User: An aspartate on a short loop stands out among the leucines and alanines of this site on an ArsR family transcriptional regulator. How does the starting minibinder meet it?

Target: MASPAREFDTAGASSAPAGSLGRDEAETLARTLRAVADPTRLQVLSIISHSPDGEITVGDLAQHLGLRQPTVSHHLRIMVGDGLLARDQRGRNAWYSIVESRRADIADLIR

Starting binder: NRRLRELDRVNRKYVAEELQKHPEFKDFDIPAIAEILMAVLMEVFKEIVEETEDEDDEETDRYIASRGGIAAEIAVRVIVKRRLKAMQ

The predicted pose of the binder on its target:
């Protein structure tokens, strides 16, 4: 059988698993891990997933987490910057939701 | 960097042990797979350490270790899921 992992053979030995990590896949995995590998951020995702209409404010998140709003805002800023959350400003309150294109991947991570 | 070495040591052991529990990998060179996965994780660990305030205390050590452990658990889950999909 022809090898399916042409670009991928540089670091992977002859025994690399089927669907071994190519460079693009390794970079995607690293980006995802950086964004979600935080106990507070995982709790944020869980809370948003269980919130009415799939969205929540900073104040309500802070109450759920037992954290100060600046601490929660720090995590939310990072998660928006990494493309996990969307921010929607409505008057004096910003609402946060999980980016639709990322929802399936995130559901697998927080289960 | 002692935090990076500790993340490497603890999570390398975890990854190797967890992969061996999965029959989906019985025909594979598990040490080689673990090395590839740890190469990805080490990039993530470096960023975790760099992002975290450089306070030499136990609370900061536990926070960094927790983030590293979560990253390793997710990475194993992703690789196992990819293998299961490839078997379909």
């Amino acid at each position: 059988m022809a090898s399916p992992a042409r670009e991928f053979d540089t670091a992977g030995a002859s025994s690399a698993p089927a669907g071994s990590l190519g460079r693009d896949e390794a970079e995607t995995l690293a980006r995802t891990l950086r964004a979600v590998a935080d106990p507070t951020r995982l709790q944020v995702l869980s809370i948003i997933s269980h919130s009415p209409d799939g969205e929540i404010t900073v104040g309500d998140l802070a109450q759920h987490l037992g954290l100060r709003q600046p601490t929660v805002s720090h995590h939310l800023r990072i998660m928006v910057g990494d493309g996990l959350l969307a921010r929607d400003q409505r008057g004096r309150n910003a609402w946060y939701s999980i980016v639709e294109s990322r929802r399936a991947d995130i559901a697998d991570l927080i289960r | 960097n002692r935090r990076l070495r500790e993340l490497d040591r603890v999570n390398r052991k975890y990854v190797a042990e967890e992969l061996q529990k999965h029959p989906e990998f019985k025909d594979f060179d598990i040490p080689a797979i673990a090395e590839i996965l740890m190469a990805v994780l080490m990039e993530v660990f470096k960023e975790i350490v760099e992002e975290t305030e450089d306070e030499d205390d136990e609370e900061t050590d536990r926070y960094i270790a927790s983030r590293g452990g979560i990253a390793a658990e997710i990475a194993v889950r992703v690789i196992v899921k990819r293998r299961l999909k490839a078997m379909q």

Model: All structures and binding outcomes here are computed rather than measured. The binder's second and third helices cover target Leu29, Ala30 and Leu33, with the third reaching that aspartate, Asp38. Each step is compared with the baseline, the best design so far.

User: Binder Arg67, in helix 3, forms a salt bridge with target Asp38 and hydrogen bonds to the backbone of Arg34 and Ala37. Does Arg67Glu tend to improve or spoil binding?

Model: It is predicted to spoil it badly, leaving no reliable pose. Glutamate probably repels target Asp38, and it cannot donate those hydrogen bonds.

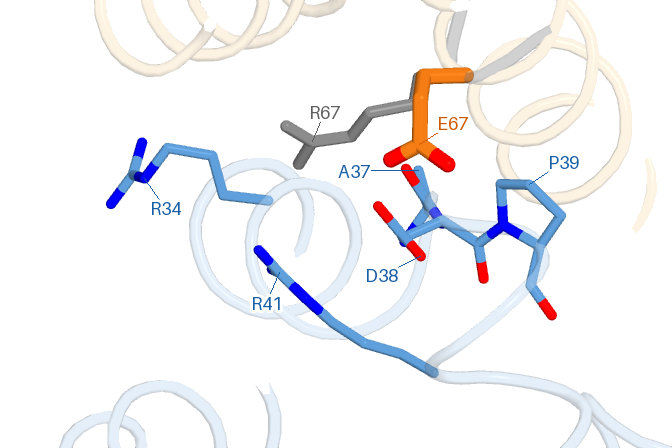
Arg67Glu overlaid on the earlier pose near target Arg34, Ala37 and Asp38, with the old side chain gray, the new orange and target residues blue. The close-ups each come from a single predicted structure, whose polar contacts are dashed; the text follows the consensus of the predictions, so the two can differ.

User: In helix 3, Ile70 touches target Ala37, Asp38, Pro39 and Leu42, Ala71 touches target Leu33, and Ala86 has no lasting contact. Might Ile70Gln, Ala71Gln and Ala86Arg together bind more poorly?

Model: Yes, far poorer binding is expected. The binder cannot be placed with confidence. Polar glutamines may suit this greasy patch badly, though no mutation is isolated.

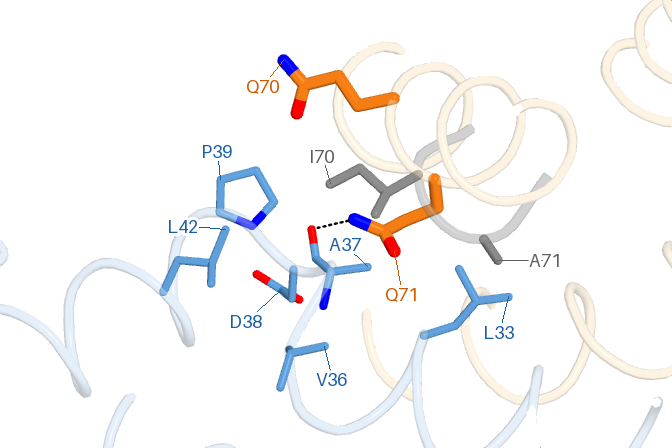
Ile70Gln and Ala71Gln beside target Leu33, Ala37, Pro39 and Leu42.

User: Ile36, in helix 2, makes no consistent target contact. Is Ile36Gln tighter or looser than the baseline?

Model: Much tighter in the prediction, and it becomes the baseline. Gln36 lies against target Ser20 and Leu21 and hydrogen bonds to the Leu21 backbone, while binder Phe28 and Asp29 settle along target Pro17 to Gly19. The amide probably anchors this loop as isoleucine cannot.

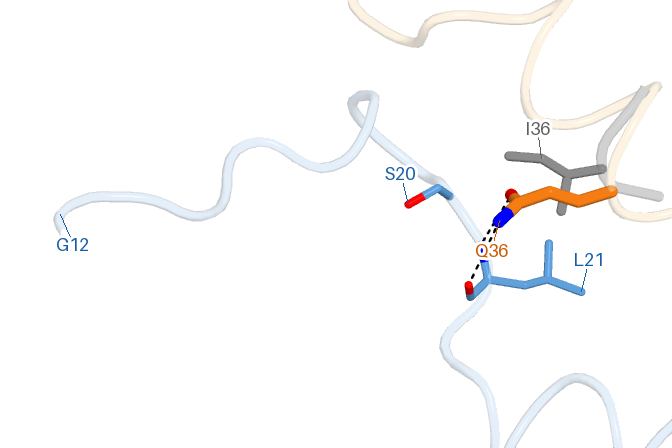
Ile36Gln with target Gly12, Ser20 and Leu21.

User: Binder Arg67 pairs with target Asp38, Ile70 touches target Ala37, Pro39 and Leu42, and Ile79 touches target Leu21, Glu25 and Leu29. How does binding shift, if at all, with Arg67Lys, Ile70Val and Ile79Val?

Model: Predicted binding shifts downward, so the baseline stays. Lys67 and Val70 only graze the target, and Val79 keeps just target Leu21. The shorter side chains seem to lack reach, though their separate effects are unknown.

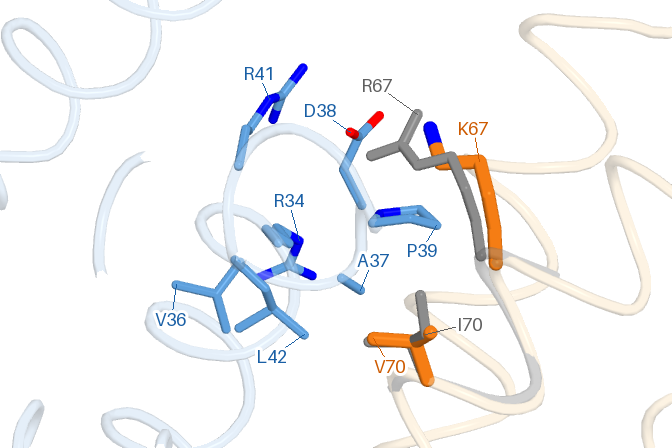
Arg67Lys and Ile70Val near target Ala37, Asp38, Pro39 and Leu42.

User: Lys85, late in helix 3, has no regular target partner. Rate Lys85Arg as positive, negative or null for affinity.

Model: Null, most likely, as modelled, and it is not kept. Arg85 gains a salt bridge with target Asp108, perhaps too exposed to water to add much.

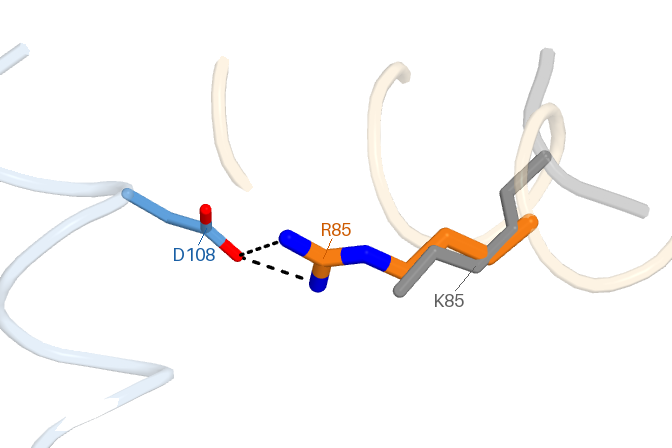
Lys85Arg and target Asp108.

User: Binder Arg83 hydrogen bonds to the backbone of target Gly19 and Ser20 and pairs with Glu25. What does Arg83Trp do to the strength of the complex?

Model: Nothing notable is predicted, so arginine stays. Trp83 keeps the bond to target Gly19 and rests against that residue, which may offset the lost salt bridge.

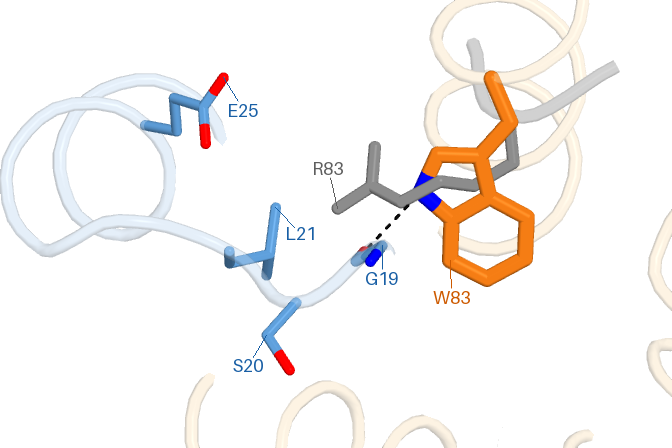
Arg83Trp beside target Gly19, Ser20, Leu21 and Glu25.

User: Glu47, in helix 2, pairs with target Arg34, and Ile74, in helix 3, touches target Leu33 and Leu42. Do Glu47Ser and Ile74Leu, with Lys85Arg at its unpartnered position, improve or spoil binding?

Model: They improve predicted binding, and all three enter the baseline. Ser47 still touches target Arg34, Leu74 meets target Leu33 and Leu109, and Arg85 pairs with target Asp108. Binder Glu51 also gains a salt bridge with target Arg41. Lys85Arg alone changes little, so the other two may matter more, but neither is isolated.

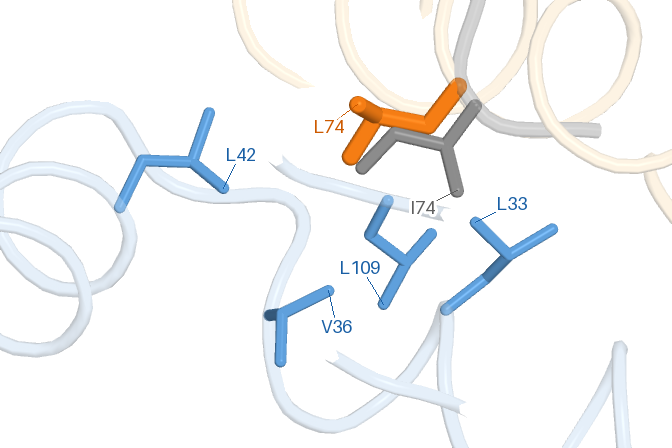
Ile74Leu among target Leu33, Val36, Leu42 and Leu109.

User: Binder loop residue Asp29 contacts target Pro17 and Ala18, Leu74 touches target Leu33 and Leu109, and Ile79 touches target Leu21 and Leu29. Might Asp29Met, Leu74Trp and Ile79Lys bind more poorly?

Model: Yes, much poorer binding is expected, with no dependable pose. A bulky ring and a charge among leucines are both plausible causes.

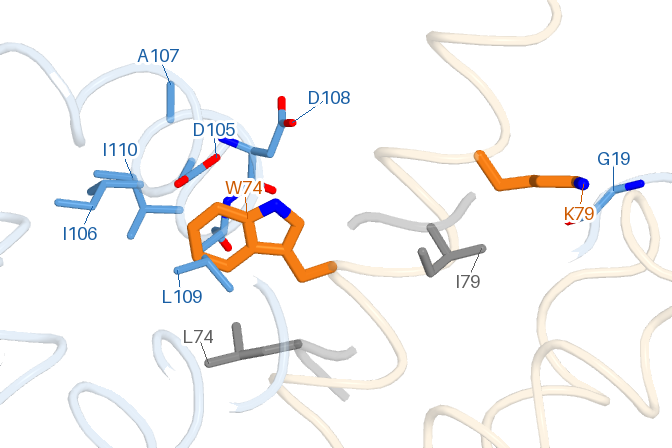
Leu74Trp and Ile79Lys overlaid on the earlier pose, with target Gly19 and Asp105 through Ile110.

User: Leu41, in helix 2, only brushes target Leu33. Is Leu41Ser tighter or looser?

Model: Far looser, by prediction. Ser41 makes no lasting contact, and binder Phe28 and Asp29 lose their packing against target Pro17 to Gly19. Leucine may support the binder's own fold and so position other residues.

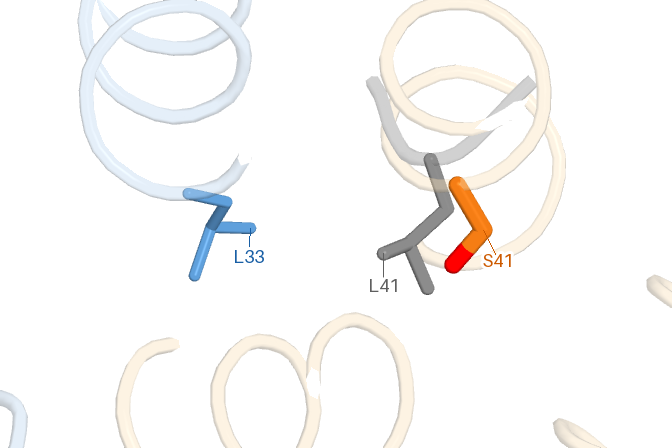
Leu41Ser near target Leu33.

User: Binder Ser47 rests against target Arg34. How does binding shift with Ser47Tyr?

Model: Computed binding hardly shifts, and serine stays. Tyrosine touches the same arginine, so its ring apparently adds little.

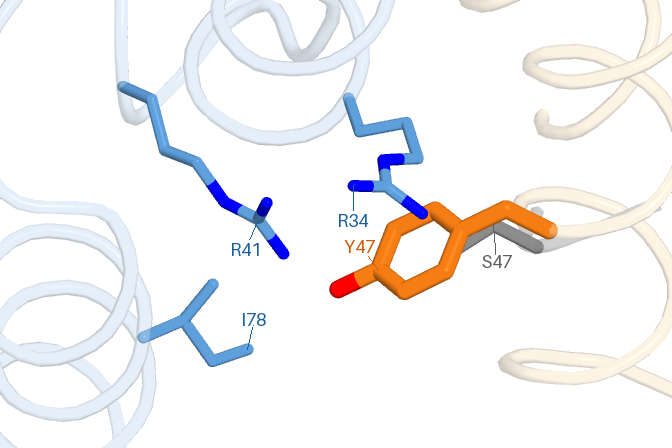
Ser47Tyr with target Arg34, Arg41 and Ile78.

User: Val44, in helix 2, sits against target Ala30 and Leu33. Rate Val44Ile for affinity.

Model: Negative, most likely, in the model. Ile44 touches target Leu33 and Arg34 but leaves Ala30, and binder Glu51 loses its bridge to target Arg41. The extra carbon may disturb a close fit.

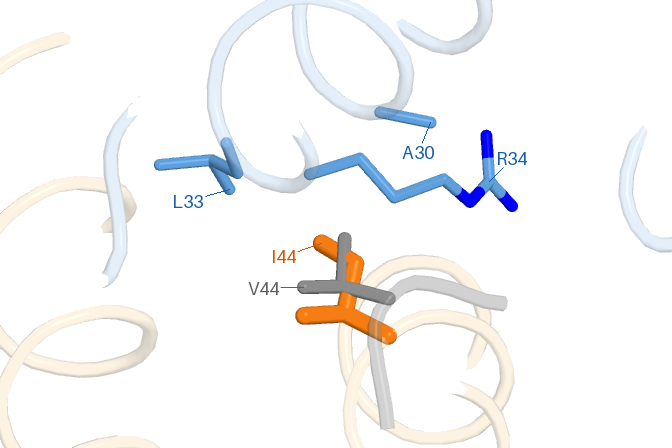
Val44Ile against target Ala30, Leu33 and Arg34.

User: Back at binder Leu41, with its light touch on target Leu33, does Leu41Gly improve or spoil binding?

Model: It is predicted to spoil it severely. Gly41 has no stable target contact, but so small a loss hardly explains the result. As with serine, weaker support within the binder seems likely.

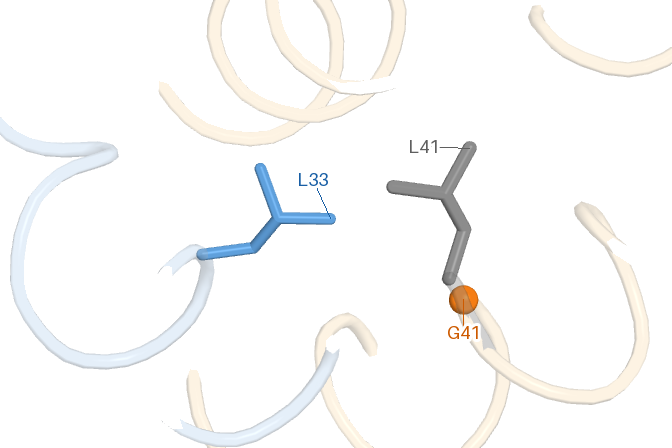
Leu41Gly near target Leu33.

User: Binder Arg83 holds target Gly19, Ser20 and Glu25. Might Arg83Lys bind more poorly?

Model: Yes, poorer binding is expected. Lys83 keeps only target Gly19. Tryptophan loses the same partners without penalty, so those contacts don't explain it; perhaps a broad, flat group suits this spot.

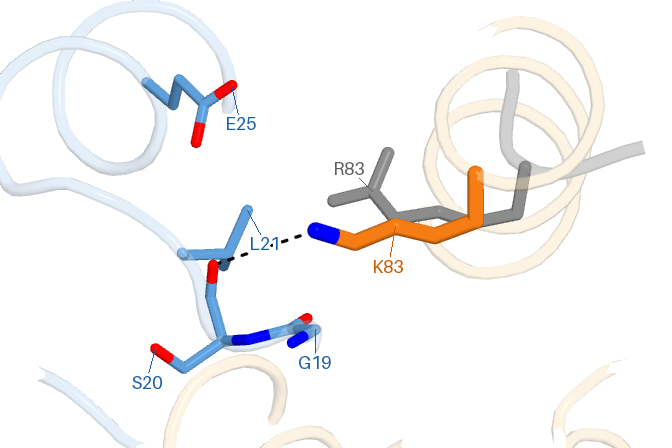
Arg83Lys beside target Gly19, Ser20, Leu21 and Glu25.

User: Binder Val44 touches target Ala30 and Leu33, Ala75 skims target Leu29 and Leu33, and Arg77 hydrogen bonds to target Leu109's backbone. Is a variant with Val44Asp, Ala75Trp and Arg77His tighter or looser?

Model: Far looser, as computed, with no trustworthy pose. A buried charge, crowding and a lost hydrogen bond could each contribute.

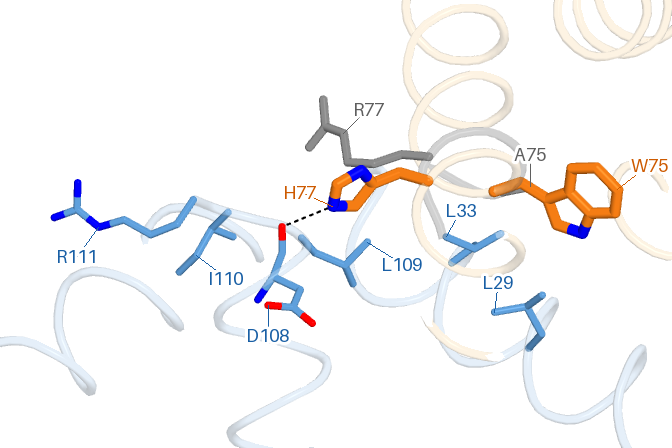
Arg77His and Ala75Trp near target Leu29, Leu33, Asp108 and Leu109.

User: Binder Ile33 touches target Gly19, Arg67 holds target Ala37 and Asp38, and Lys81 lightly meets target Asp108 and nearby residues. How does binding shift with Ile33Glu, Arg67Lys and Lys81Arg?

Model: Sharply downward in the prediction. Arg81 gains a salt bridge with target Asp108, but Glu33 loses contact, Lys67 scarcely reaches the target, and packing along target Pro17 to Gly19 falls away. Those losses probably outweigh the gain.

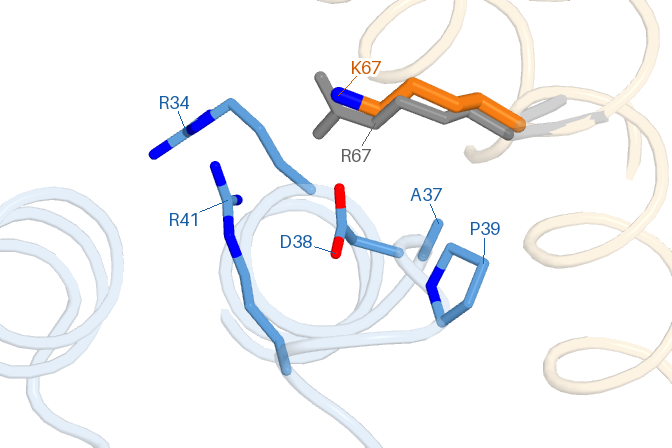
Arg67Lys near target Arg34, Ala37, Asp38 and Arg41.

User: Binder Phe28 lies on target Ala18 and Gly19, Leu41 brushes target Leu33, and Leu74 touches target Leu33 and Leu109. Rate Phe28Leu, Leu41Lys and Leu74Phe together.

Model: Strongly negative for predicted affinity, most likely, and no clear pose emerges. Losing Leu41 is a suspect, given the serine and glycine results, but the others may contribute.

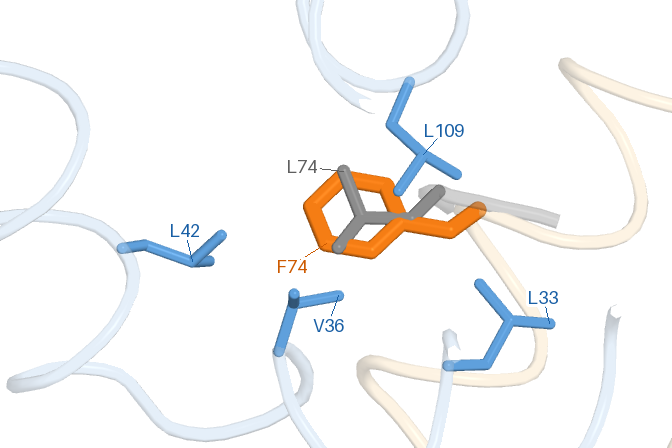
Leu74Phe among target Leu33, Val36, Leu42 and Leu109.

User: Val40, in helix 2, covers target Ala26, Leu29 and Ala30. What does Val40Leu do to the strength of the complex?

Model: Nothing notable in the model, so valine stays. Leu40 keeps those contacts and adds target Phe8, while binder Arg82 loses a salt bridge with target Asp105. Either aliphatic side chain seems to fit.

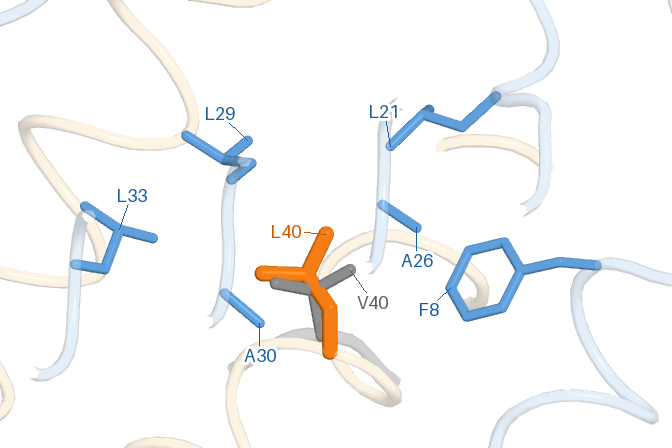
Val40Leu with target Phe8, Ala26, Leu29 and Ala30.

User: Ser66, in helix 3, just reaches target Pro39. Does Ser66Leu improve or spoil binding?

Model: It is predicted to improve it, and joins the baseline. Leu66 and binder Tyr63 now press against target Pro39, and binder Glu51 meets target Ile78. Leucine probably covers the nonpolar proline ring better than a small, polar serine can.

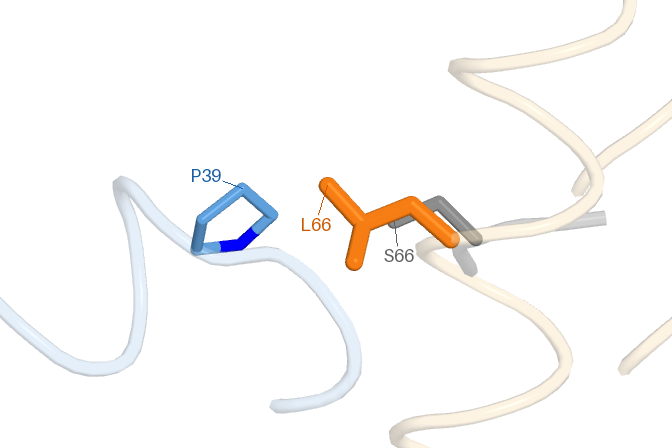
Ser66Leu beside target Pro39.

User: Binder Val44 meets target Ala30 and Leu33, Ala75 grazes target Leu29 and Leu33, and Arg77 bonds to target Leu109. Might Val44Met, Ala75Val and Arg77His bind more poorly?

Model: Yes, far poorer binding is expected. Met44 keeps its partners and Val75 touches target Leu33, but His77 loses the backbone bond. The binder shifts, giving up contacts with target Pro17 and Ala18. Added bulk may displace it, though no mutation can be singled out.

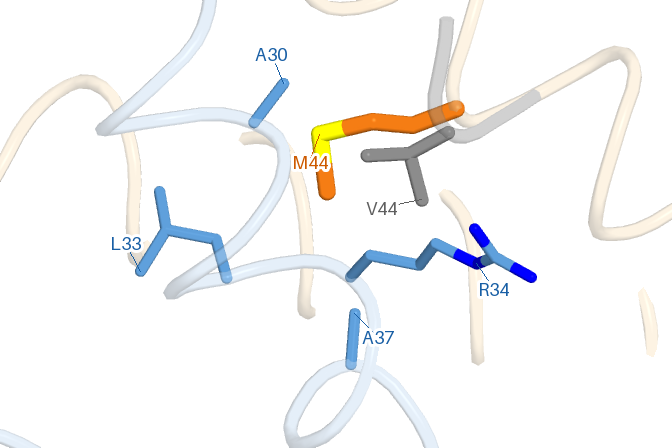
Val44Met near target Ala30, Leu33, Arg34 and Ala37.

User: Which design is best overall?

Model: The one carrying Ile36Gln, Glu47Ser, Ser66Leu, Ile74Leu and Lys85Arg, which is predicted to bind far better than the start.

Its sequence: NRRLRELDRVNRKYVAEELQKHPEFKDFDIPAIAEQLMAVLMEVFKSIVEETEDEDDEETDRYIALRGGIAAELAVRVIVKRRLRAMQ

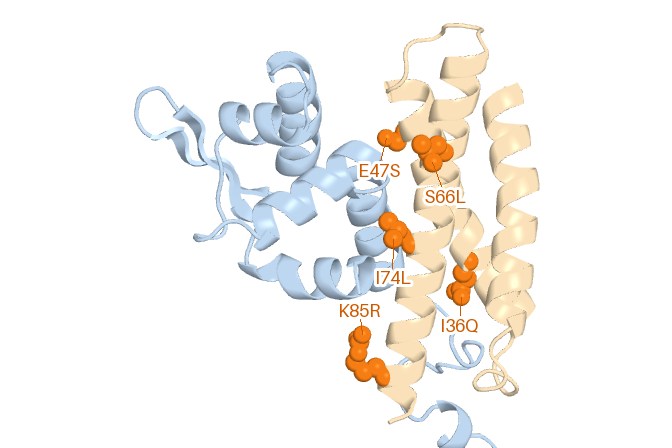
The whole final complex, with the target pale blue, the binder pale orange and side chains that differ from the start as orange spheres.

User: What does this target want from a binder?

Model: The predictions favor an aliphatic center of moderate size. Binder Val40, Val44, Leu74, Val78 and Ile79 cover the patch around target Leu29, Ala30, Leu33 and Leu109, while binder Leu66 and Ile70 cover target Pro39. Position 40 accepts leucine, but position 44 fares worse even with isoleucine.

Around that center, they favor polar side chains that reach the target's backbone: Gln36 for target Leu21, Arg67 for target Ala37 along with the charge of Asp38, and Arg83, or tryptophan, for target Gly19. Arg77 bonds to target Leu109, though its own contribution is never isolated. Binder Leu41 appears important despite its slight contact.

They disfavor an acid at binder position 67, lysine at 83, and serine or glycine at 41, as well as combinations that put polar groups or large rings in the center. An added salt bridge at the rim, on its own, brings no clear predicted gain.